# Fitting a nanobody to a toxin's helical face

The target is a toxin, or possibly one domain of it. The site is a face formed by helices, with a short stretch of strand along one edge.

Target sequence: MAVYKLSEQAQAKLIDIYEYSLLNFGERQADAYYMSLHETFERLVQSPSIGRQFHEFRRHQHNQHIIFYEPIDEGIKITLIFHHSENIDAKFR

The binder is a 113-residue nanobody whose loops, CDR1, CDR2 and CDR3, carry the mutations.

Starting sequence: EVQLVESGGGVVQPGGSLRLSCVASRITLGYLMTAWYRQTPGNQRDWLATILGDSYKRYADSVKGRFTVSRDNAKNTVYLQMNSLRPEDTALYYCRDKYKGYWGQGTLVTVSS

Backbone model:
């Protein structure tokens, strides 16, 4: 069965997102967003072509964040997650 | 099929310590919010602790300072270190994945002299 894995950078960002949401919007909202991100990761596992191609990755927007991923033998690897306001082009030369 | 398995329960004297383990198969706990609960007969399950990543850890007031949650991603395991145990800590202890709501079968802790 295909699965998703997170890079260390993506794992760190997921924690940052949760902590930001908790501080600013409370536990209910932080939990809901956390769950919705994982639901989106599972959808990307099932249908990787949903994301648009971007360099060697695919990208998919989830609310305020953009999820970058690539295929691996076990399914997909979530490589990076950025807030949509970040300068993504500057981070990819 | 996803499974969570608790272990490390047993009989211990008041003031003693135990470390519980929650091992997952078919999911990676390192990406997931994992929580510990306990249950006594005739009561609802009480939340004890939650962990996400290495830095987000929260505890119920009844166990703060005595229990510590941690994890080892290489073993796909979350731990509950229980110190200064009291007879009131006697319960069936469960871990839970907060994304899909999976529960383990529980591990029994008995604190008695």
């Amino acid at each position: 069965m295909a699965v998703y894995k997170l890079s260390e950078q993506a794992q760190a960002k997921l924690i940052d997102i949760y902590e930001y949401s908790l501080l600013n919007f409370g536990e209910r909202q932080a939990d809901a967003y956390y769950m919705s991100l994982h639901e989106t990761f599972e959808r990307l596992v099932q249908s990787p072509s949903i994301g648009r191609q971007f360099h060697e990755f695919r990208r998919h927007q989830h609310n305020q964040h953009i999820i970058f991923y690539e295929p691996i033998d076990e399914g997909i690897k979530i490589t990076l997650i950025f807030h949509h306001s970040e300068n993504i082009d500057a981070k990819f030369r | 099929e996803v499974q969570l398995v608790e272990s490390g329960g047993g009989v211990v004297q008041p003031g003693g310590s135990l470390r519980l383990s929650c091992v997952a198969s078919r999911i990676t706990l390192g990406y997931l919010m994992t929580a510990w609960y306990r249950q006594t007969p005739g009561n609802q399950r009480d939340w004890l602790a939650t962990i996400l990543g290495d830095s987000y850890k929260r505890y119920a007031d009844s166990v703060k300072g005595r229990f510590t949650v941690s994890r080892d991603n290489a073993k796909n395991t979350v731990y509950l270190q229980m110190n200064s145990l009291r007879p009131e800590d006697t319960a069936l202890y469960y871990c839970r994945d907060k994304y899909k709501g999976y529960w383990g079968q529980g591990t029994l802790v008995t604190v008695s002299s």

Numbering runs sequentially along each chain, with no antibody scheme. Every structure and binding effect here is a model prediction, not an experimental finding. Each variant is built on and compared with the reference, the best design so far. Our first reference is the starting nanobody, which the model cannot place reliably on the toxin.

## Across the three loops

Problem: Gain, loss or no change in predicted binding from Arg58Ser in CDR2 with Tyr99Phe in CDR3?

Solution: Loss. The binder gives up a positive charge and a hydroxyl, but both designs dock too uncertainly for contacts to explain the result.

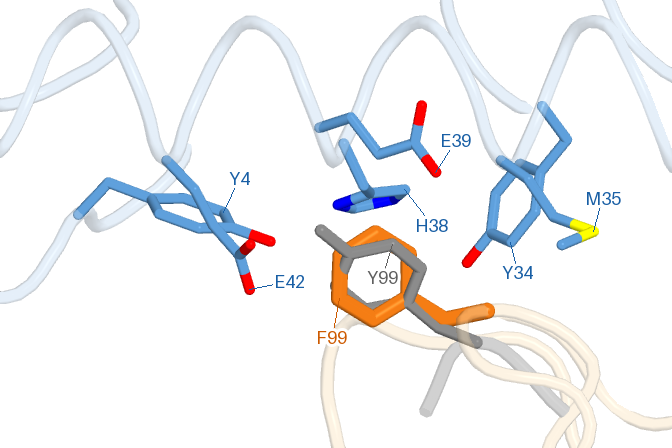
Tyr99Phe near target Tyr34, Met35 and His38, with the old side chain gray, the new one orange and target residues blue. Here and below, any dashes link polar atoms that lie close in one sampled model; only those that persist from model to model count as bonds in the text.

Problem: Say we engineer Tyr31Lys into CDR1. What does the model expect for binding?

Solution: A predicted loss. A flexible cation replaces an aromatic ring, and the binder's placement remains unresolved.

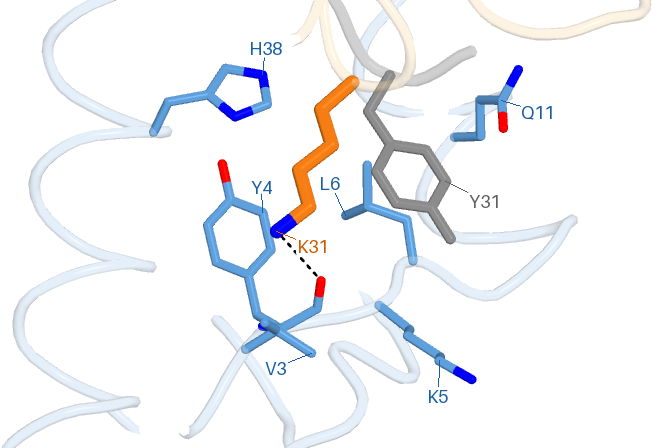
Tyr31Lys near target Lys5, Leu6, Gln11 and His38.

Problem: For Tyr31Leu, Gly53Thr, Tyr56Leu and Tyr99Asp, spanning all three loops, which way does predicted binding move?

Solution: Downward. Three aromatic rings go at once, and without a dependable pose no single mutation can be blamed.

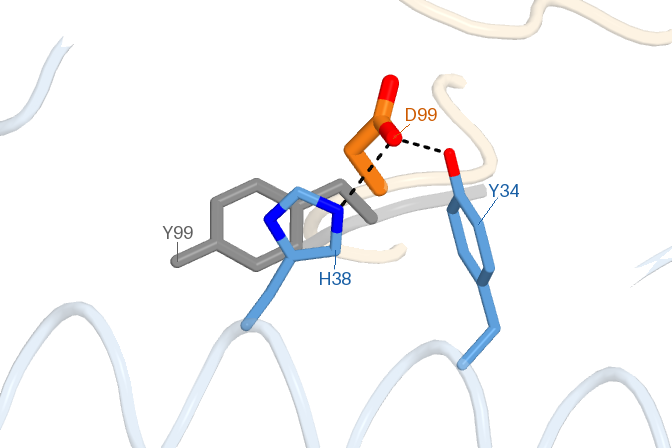
Tyr99Asp near target Tyr34 and His38, with the old binder laid onto the new pose.

Problem: Real talk, is combining Tyr31Trp, Leu52Met, Gly53Tyr and Lys98Arg bad news for binding?

Solution: No, the prediction is about neutral. The added bulk yields no settled pose, and opposing effects could be hiding each other. The reference stays.

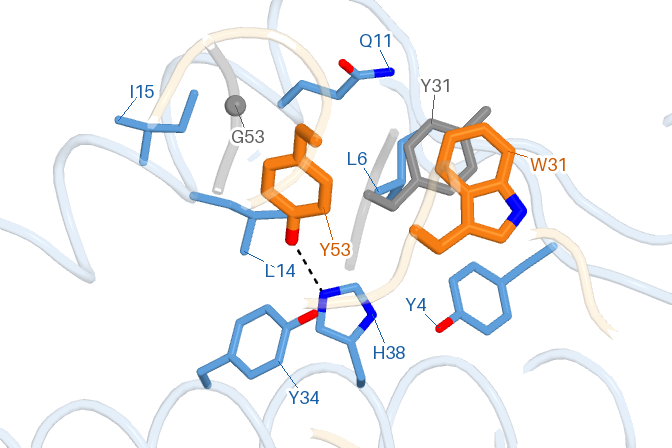
Tyr31Trp and Gly53Tyr near target Leu6, Gln11, Ile15 and His38.

Problem: Is a variant with Leu32Met, Gly53Val, Tyr56Val and Lys100Asn better, worse or the same as the reference?

Solution: Predicted to be worse. Among other changes, CDR2 loses a ring and CDR3 a charge, but the docking is too doubtful to show what matters.

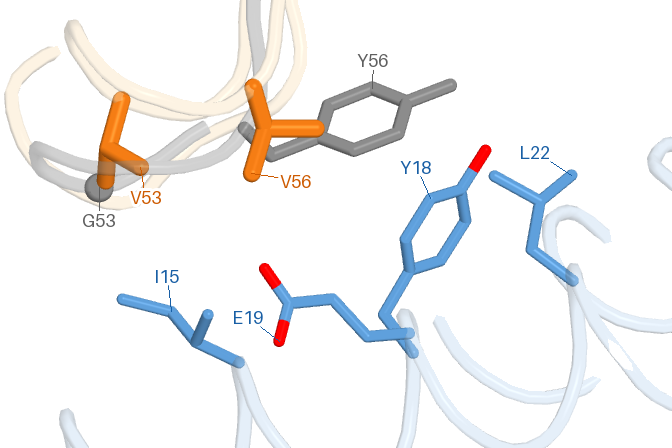
Tyr56Val and Gly53Val near target Ile15, Tyr18, Glu19 and Leu22.

Problem: Gain, loss or no change from Tyr56Lys in CDR2?

Solution: A computed loss. This single mutation suggests that tyrosine suits the position better than lysine, though there are no trustworthy contacts to say why.

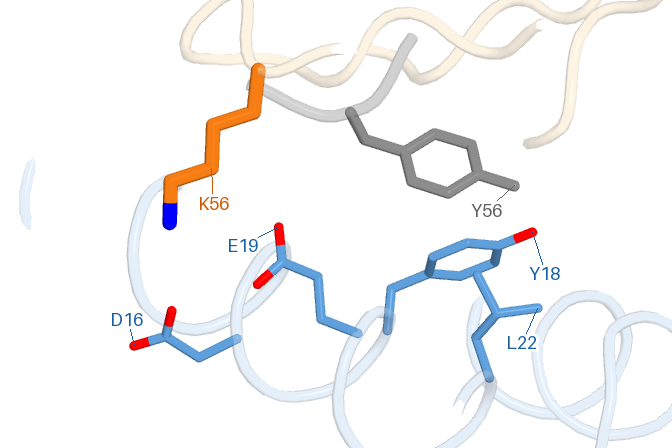
Tyr56Lys near target Asp16, Tyr18, Glu19 and Leu22.

## Loop contacts from Gln11 to His38 of the target

Problem: Say we put Gly30Glu into CDR1. Gain, loss or no real change?

Solution: A predicted gain. The binder now takes a well-defined position, with its Glu30 hydrogen bonding to target Gln11. Glutamate supplies an acceptor that glycine lacks and may also limit the loop's flexibility. This variant becomes the reference.

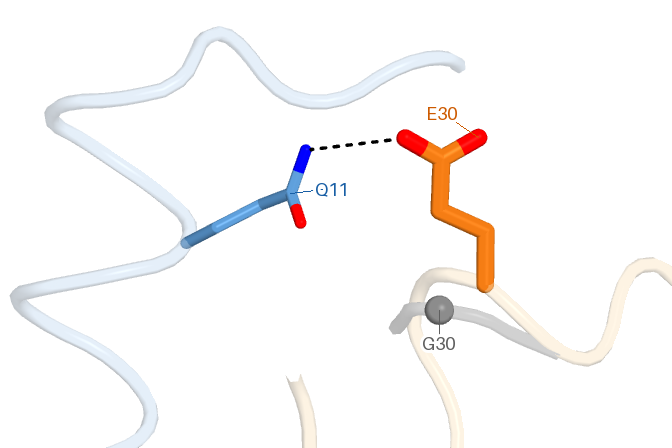
Gly30Glu beside target Gln11.

Problem: In which direction does Leu52Ile, in CDR2, shift modelled binding?

Solution: Downward. Leucine rests against target Ile15, while isoleucine also reaches Tyr18 and Tyr34. Elsewhere, the backbone hydrogen bond to target Tyr34 passes from binder Met33 to Tyr31. Binder Tyr99 loses its packing with that tyrosine and its bond to the target's His38 backbone. In this setting, the disruption seems to outweigh the added contact.

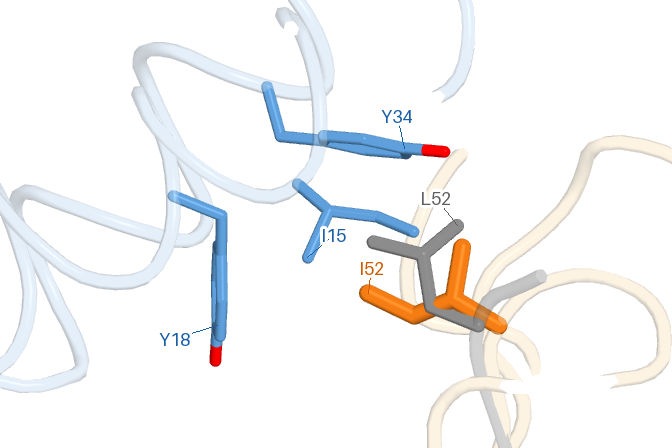
Leu52Ile with target Ile15, Tyr18 and Tyr34.

Problem: Is Tyr99Met in CDR3 bad news for binding?

Solution: Yes, predicted binding suffers. Tyrosine lies along target Tyr34, Met35, His38, Glu39 and Glu42, hydrogen bonding to the Glu42 side chain and the backbone of His38 and Glu39. Methionine has no hydroxyl and keeps only the Met35 contact. New backbone bonds in CDR1 apparently cannot make up the difference.

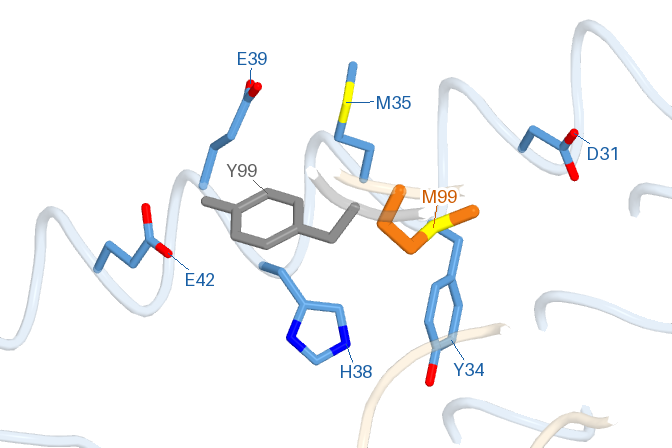
Tyr99Met with target Tyr34, Met35, His38, Glu39 and Glu42.

Problem: Does Tyr31Leu alone, in CDR1, leave binding better, worse or the same?

Solution: Far worse in the model. Tyrosine nestles against target Lys5, Leu6 and Gln11, and its backbone hydrogen bonds to His38. With leucine, the binder no longer docks convincingly. Since lysine also fared worse here, the broad ring probably helps seat the loop.

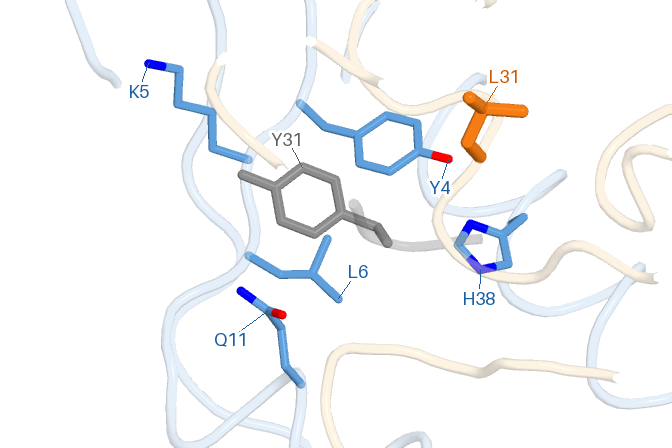
Tyr31Leu laid onto the earlier design's pose, near target Lys5, Leu6, Gln11 and His38.

## CDR2 and the helix around target Ile15

Problem: Gain, loss or no change from Gly53Phe in CDR2 with Tyr99Val in CDR3?

Solution: A predicted gain. Glycine only grazes target Ile15, whereas phenylalanine fills in against Leu6, Gln11, Leu14 and Ile15, a largely hydrophobic patch. Valine retains contact with target Tyr34 and Met35 but gives up tyrosine's hydrogen bonds. The new ring may more than repay that cost, though this pair alone cannot show it. Both mutations enter the reference.

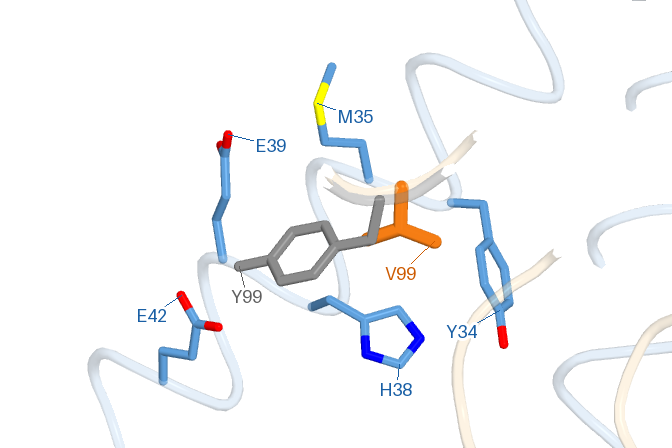
Tyr99Val with target Tyr34, Met35, His38, Glu39 and Glu42.

Problem: Say we engineer Tyr56Ile and Arg58Lys into CDR2. What happens to binding?

Solution: A large predicted loss. Tyrosine covers target Ile15, Tyr18 and Glu19, and isoleucine lets go of Ile15. Lysine trades arginine's packing against target Leu22 for a hydrogen bond to Tyr18 and a salt bridge with Glu27. Binder Phe53 also slips off target Leu6. The polar gains seem not to cover the lost packing, but we cannot apportion the blame.

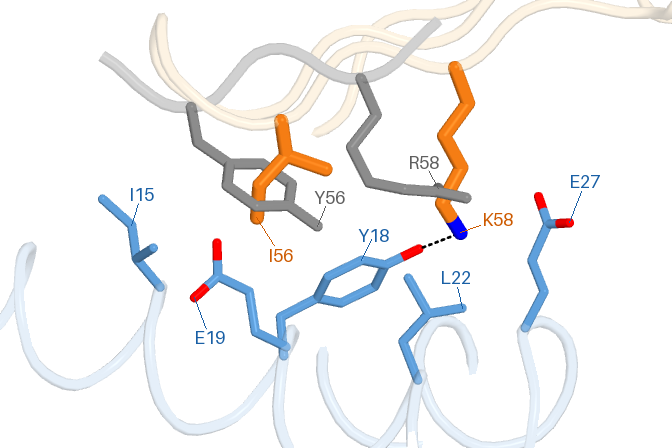
Tyr56Ile and Arg58Lys with target Ile15, Tyr18, Glu19, Leu22 and Glu27.

Problem: For Tyr56Arg in CDR2, which way does computed binding go?

Solution: Sharply downward, and the pose becomes unreliable. Arginine might seem a good partner for target Glu19, but it removes the ring that also lies against Ile15 and Tyr18. Together with the lysine result, this suggests that the position needs aromatic surface more than positive charge.

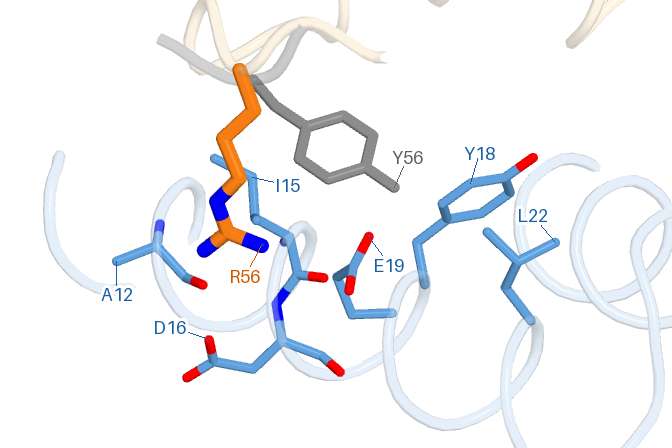
Tyr56Arg laid onto the earlier design's pose, near target Ile15, Tyr18 and Glu19.

Problem: Honestly, is Phe53Gly in CDR2 bad news?

Solution: Yes, predicted binding suffers badly. Glycine makes no lasting contact, vacating the patch at target Leu6, Gln11, Leu14 and Ile15. Binder Tyr31 also loses its hydrogen bond to the target's Leu6 backbone. This reversal isolates phenylalanine and suggests that it drove the gain it shared with Tyr99Val.

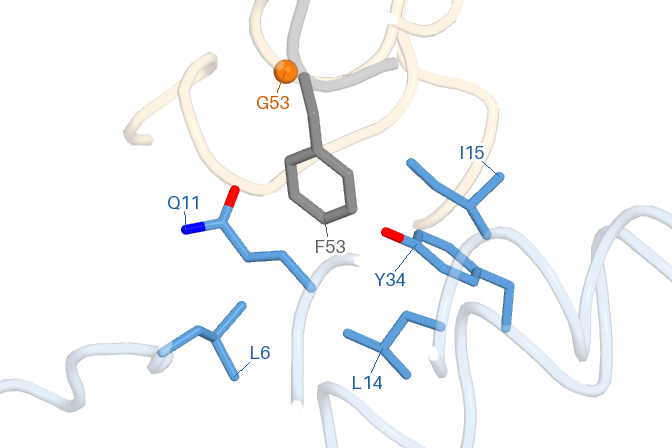
Phe53Gly with target Leu6, Gln11, Leu14 and Ile15.

Problem: Is Met33Leu in CDR1 plus Phe53Gly better, worse or the same as the reference?

Solution: Far worse by prediction. In the reference, methionine touches target Tyr18 and Tyr34 while phenylalanine fills its patch, but the variant has no dependable pose. Phe53Gly is very costly by itself, so we learn little about leucine.

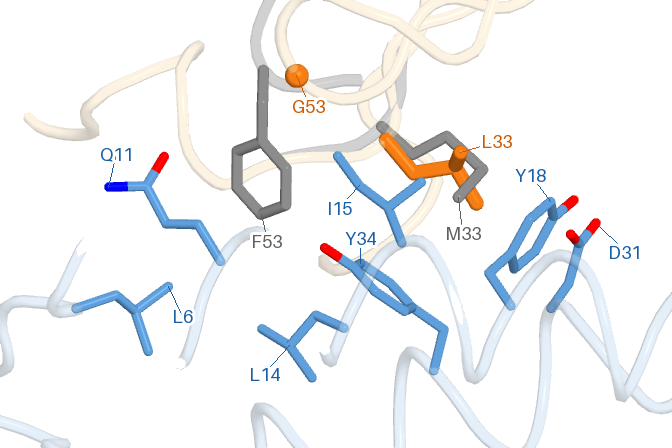
Met33Leu and Phe53Gly near target Leu6, Leu14, Ile15, Tyr18 and Tyr34.

Problem: Gain, loss or no change from Leu52Ile in the current CDR2?

Solution: A predicted gain. Leucine contacts target Ile15 and Tyr34, while isoleucine sits against Tyr18 and Tyr34. Binder Arg58 also picks up a salt bridge with target Glu27. The same mutation hurt earlier, when it disturbed binder Tyr99. With Phe53 and Val99 in place, its branched shape seems to fit without that penalty. Ile52 joins the reference.

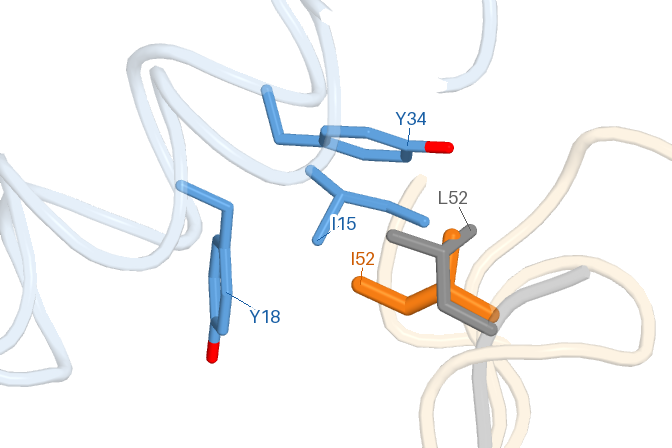
Leu52Ile with target Ile15, Tyr18 and Tyr34.

## The target's tyrosines and their surroundings

Problem: Say we rework CDR1 with Thr28Ile, Leu32Gly, Met33Leu and Thr34Ile. Gain, loss or no real change?

Solution: A computed gain, and all four carry forward. Binder positions 28 and 34 make no steady contact before or after, position 32 only brushes the target, and Leu33 keeps methionine's contacts with target Tyr18 and Tyr34.

The clearer changes are next door. Binder Tyr31 leaves target Lys5 and Leu6 to lean against His38 and hydrogen bond with Glu42, while binder Glu30 bonds to the target's Leu6 backbone. The loop may be better seated, but no one mutation earns the credit.

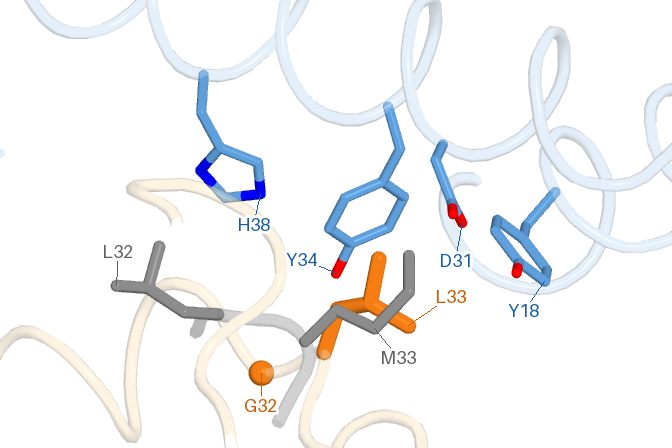
Met33Leu and Leu32Gly with target Tyr18, Asp31, Tyr34 and His38.

Problem: For Leu33Ile in CDR1, what is the direction of any predicted change?

Solution: Downward. Isoleucine keeps target Tyr18 and Tyr34 and adds Asp31. However, binder Tyr31 returns to target Lys5 and Leu6, dropping its hydrogen bonds to His38 and Glu42, and binder Glu30 loses its bond to Leu6. Branching close to the backbone may undo the loop's favorable arrangement.

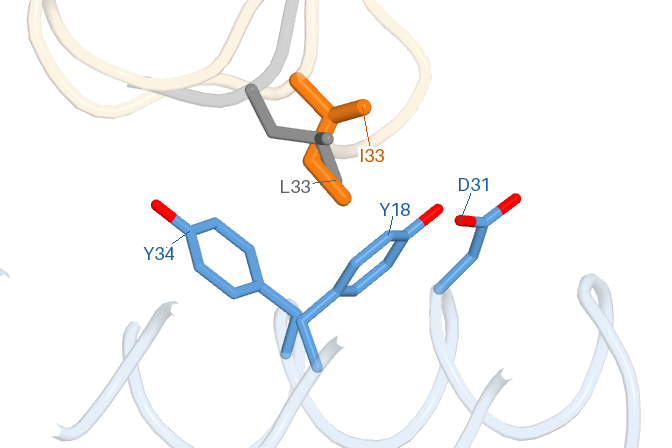
Leu33Ile with target Tyr18, Asp31 and Tyr34.

Problem: Real talk, is Ser55Thr in CDR2 bad news for binding?

Solution: No, it is about neutral in the model. Both side chains merely skim target Ile15, so the extra methyl probably has little to do. The reference keeps serine.

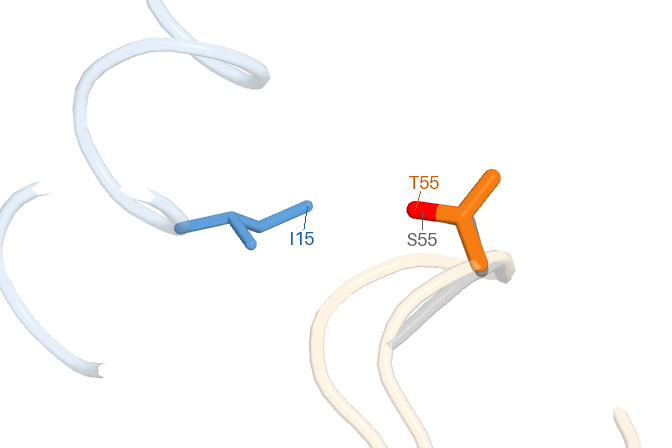
Ser55Thr beside target Ile15.

## The whole interface

The best design carries Thr28Ile, Gly30Glu, Leu32Gly, Met33Leu, Thr34Ile, Leu52Ile, Gly53Phe and Tyr99Val. It is predicted to bind far better than the start, with a confidently modelled interface.

Final sequence: EVQLVESGGGVVQPGGSLRLSCVASRIILEYGLIAWYRQTPGNQRDWLATIIFDSYKRYADSVKGRFTVSRDNAKNTVYLQMNSLRPEDTALYYCRDKVKGYWGQGTLVTVSS

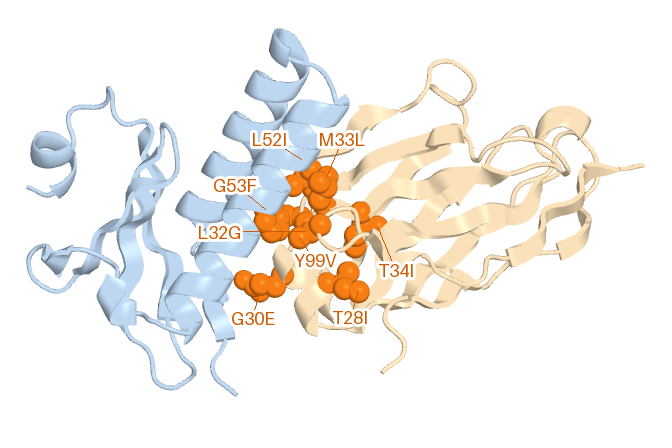
The final complex, with the target pale blue, the binder pale orange and side chains that differ from the start as orange spheres.

The predictions favor aromatic rings at three binder positions. Phe53 fills the patch at target Leu6, Gln11, Leu14 and Ile15. Tyr56 covers target Ile15, Tyr18 and Glu19. Tyr31 rests against target Tyr4 and His38, with hydrogen bonds to Tyr34, His38 and Glu42.

Between them, the model prefers aliphatic side chains. Binder Leu33 and Ile52 meet target Tyr18 and Tyr34, and binder Val99 meets Tyr34 and His38. Both Ile52 and Val99 prove useful only in designs that also have Phe53.

Polar contacts complete the interface. Glutamate is favored over glycine at binder position 30, where it ends up bonding to the target's Leu6 backbone. Binder Arg58 pairs with target Glu27, Lys98 with Glu27 and Asp31, and Lys100 with Glu42, though none of these three is tested alone. Binder Arg26 remains near the like charge of target Lys5.

The predictions argue against removing the rings at binder positions 31, 53 and 56, against positive charge at 31 or 56, and against isoleucine at 33 or methionine at 99. They also warn against judging a mutation by its own new contacts, since what its neighbors lose can matter more.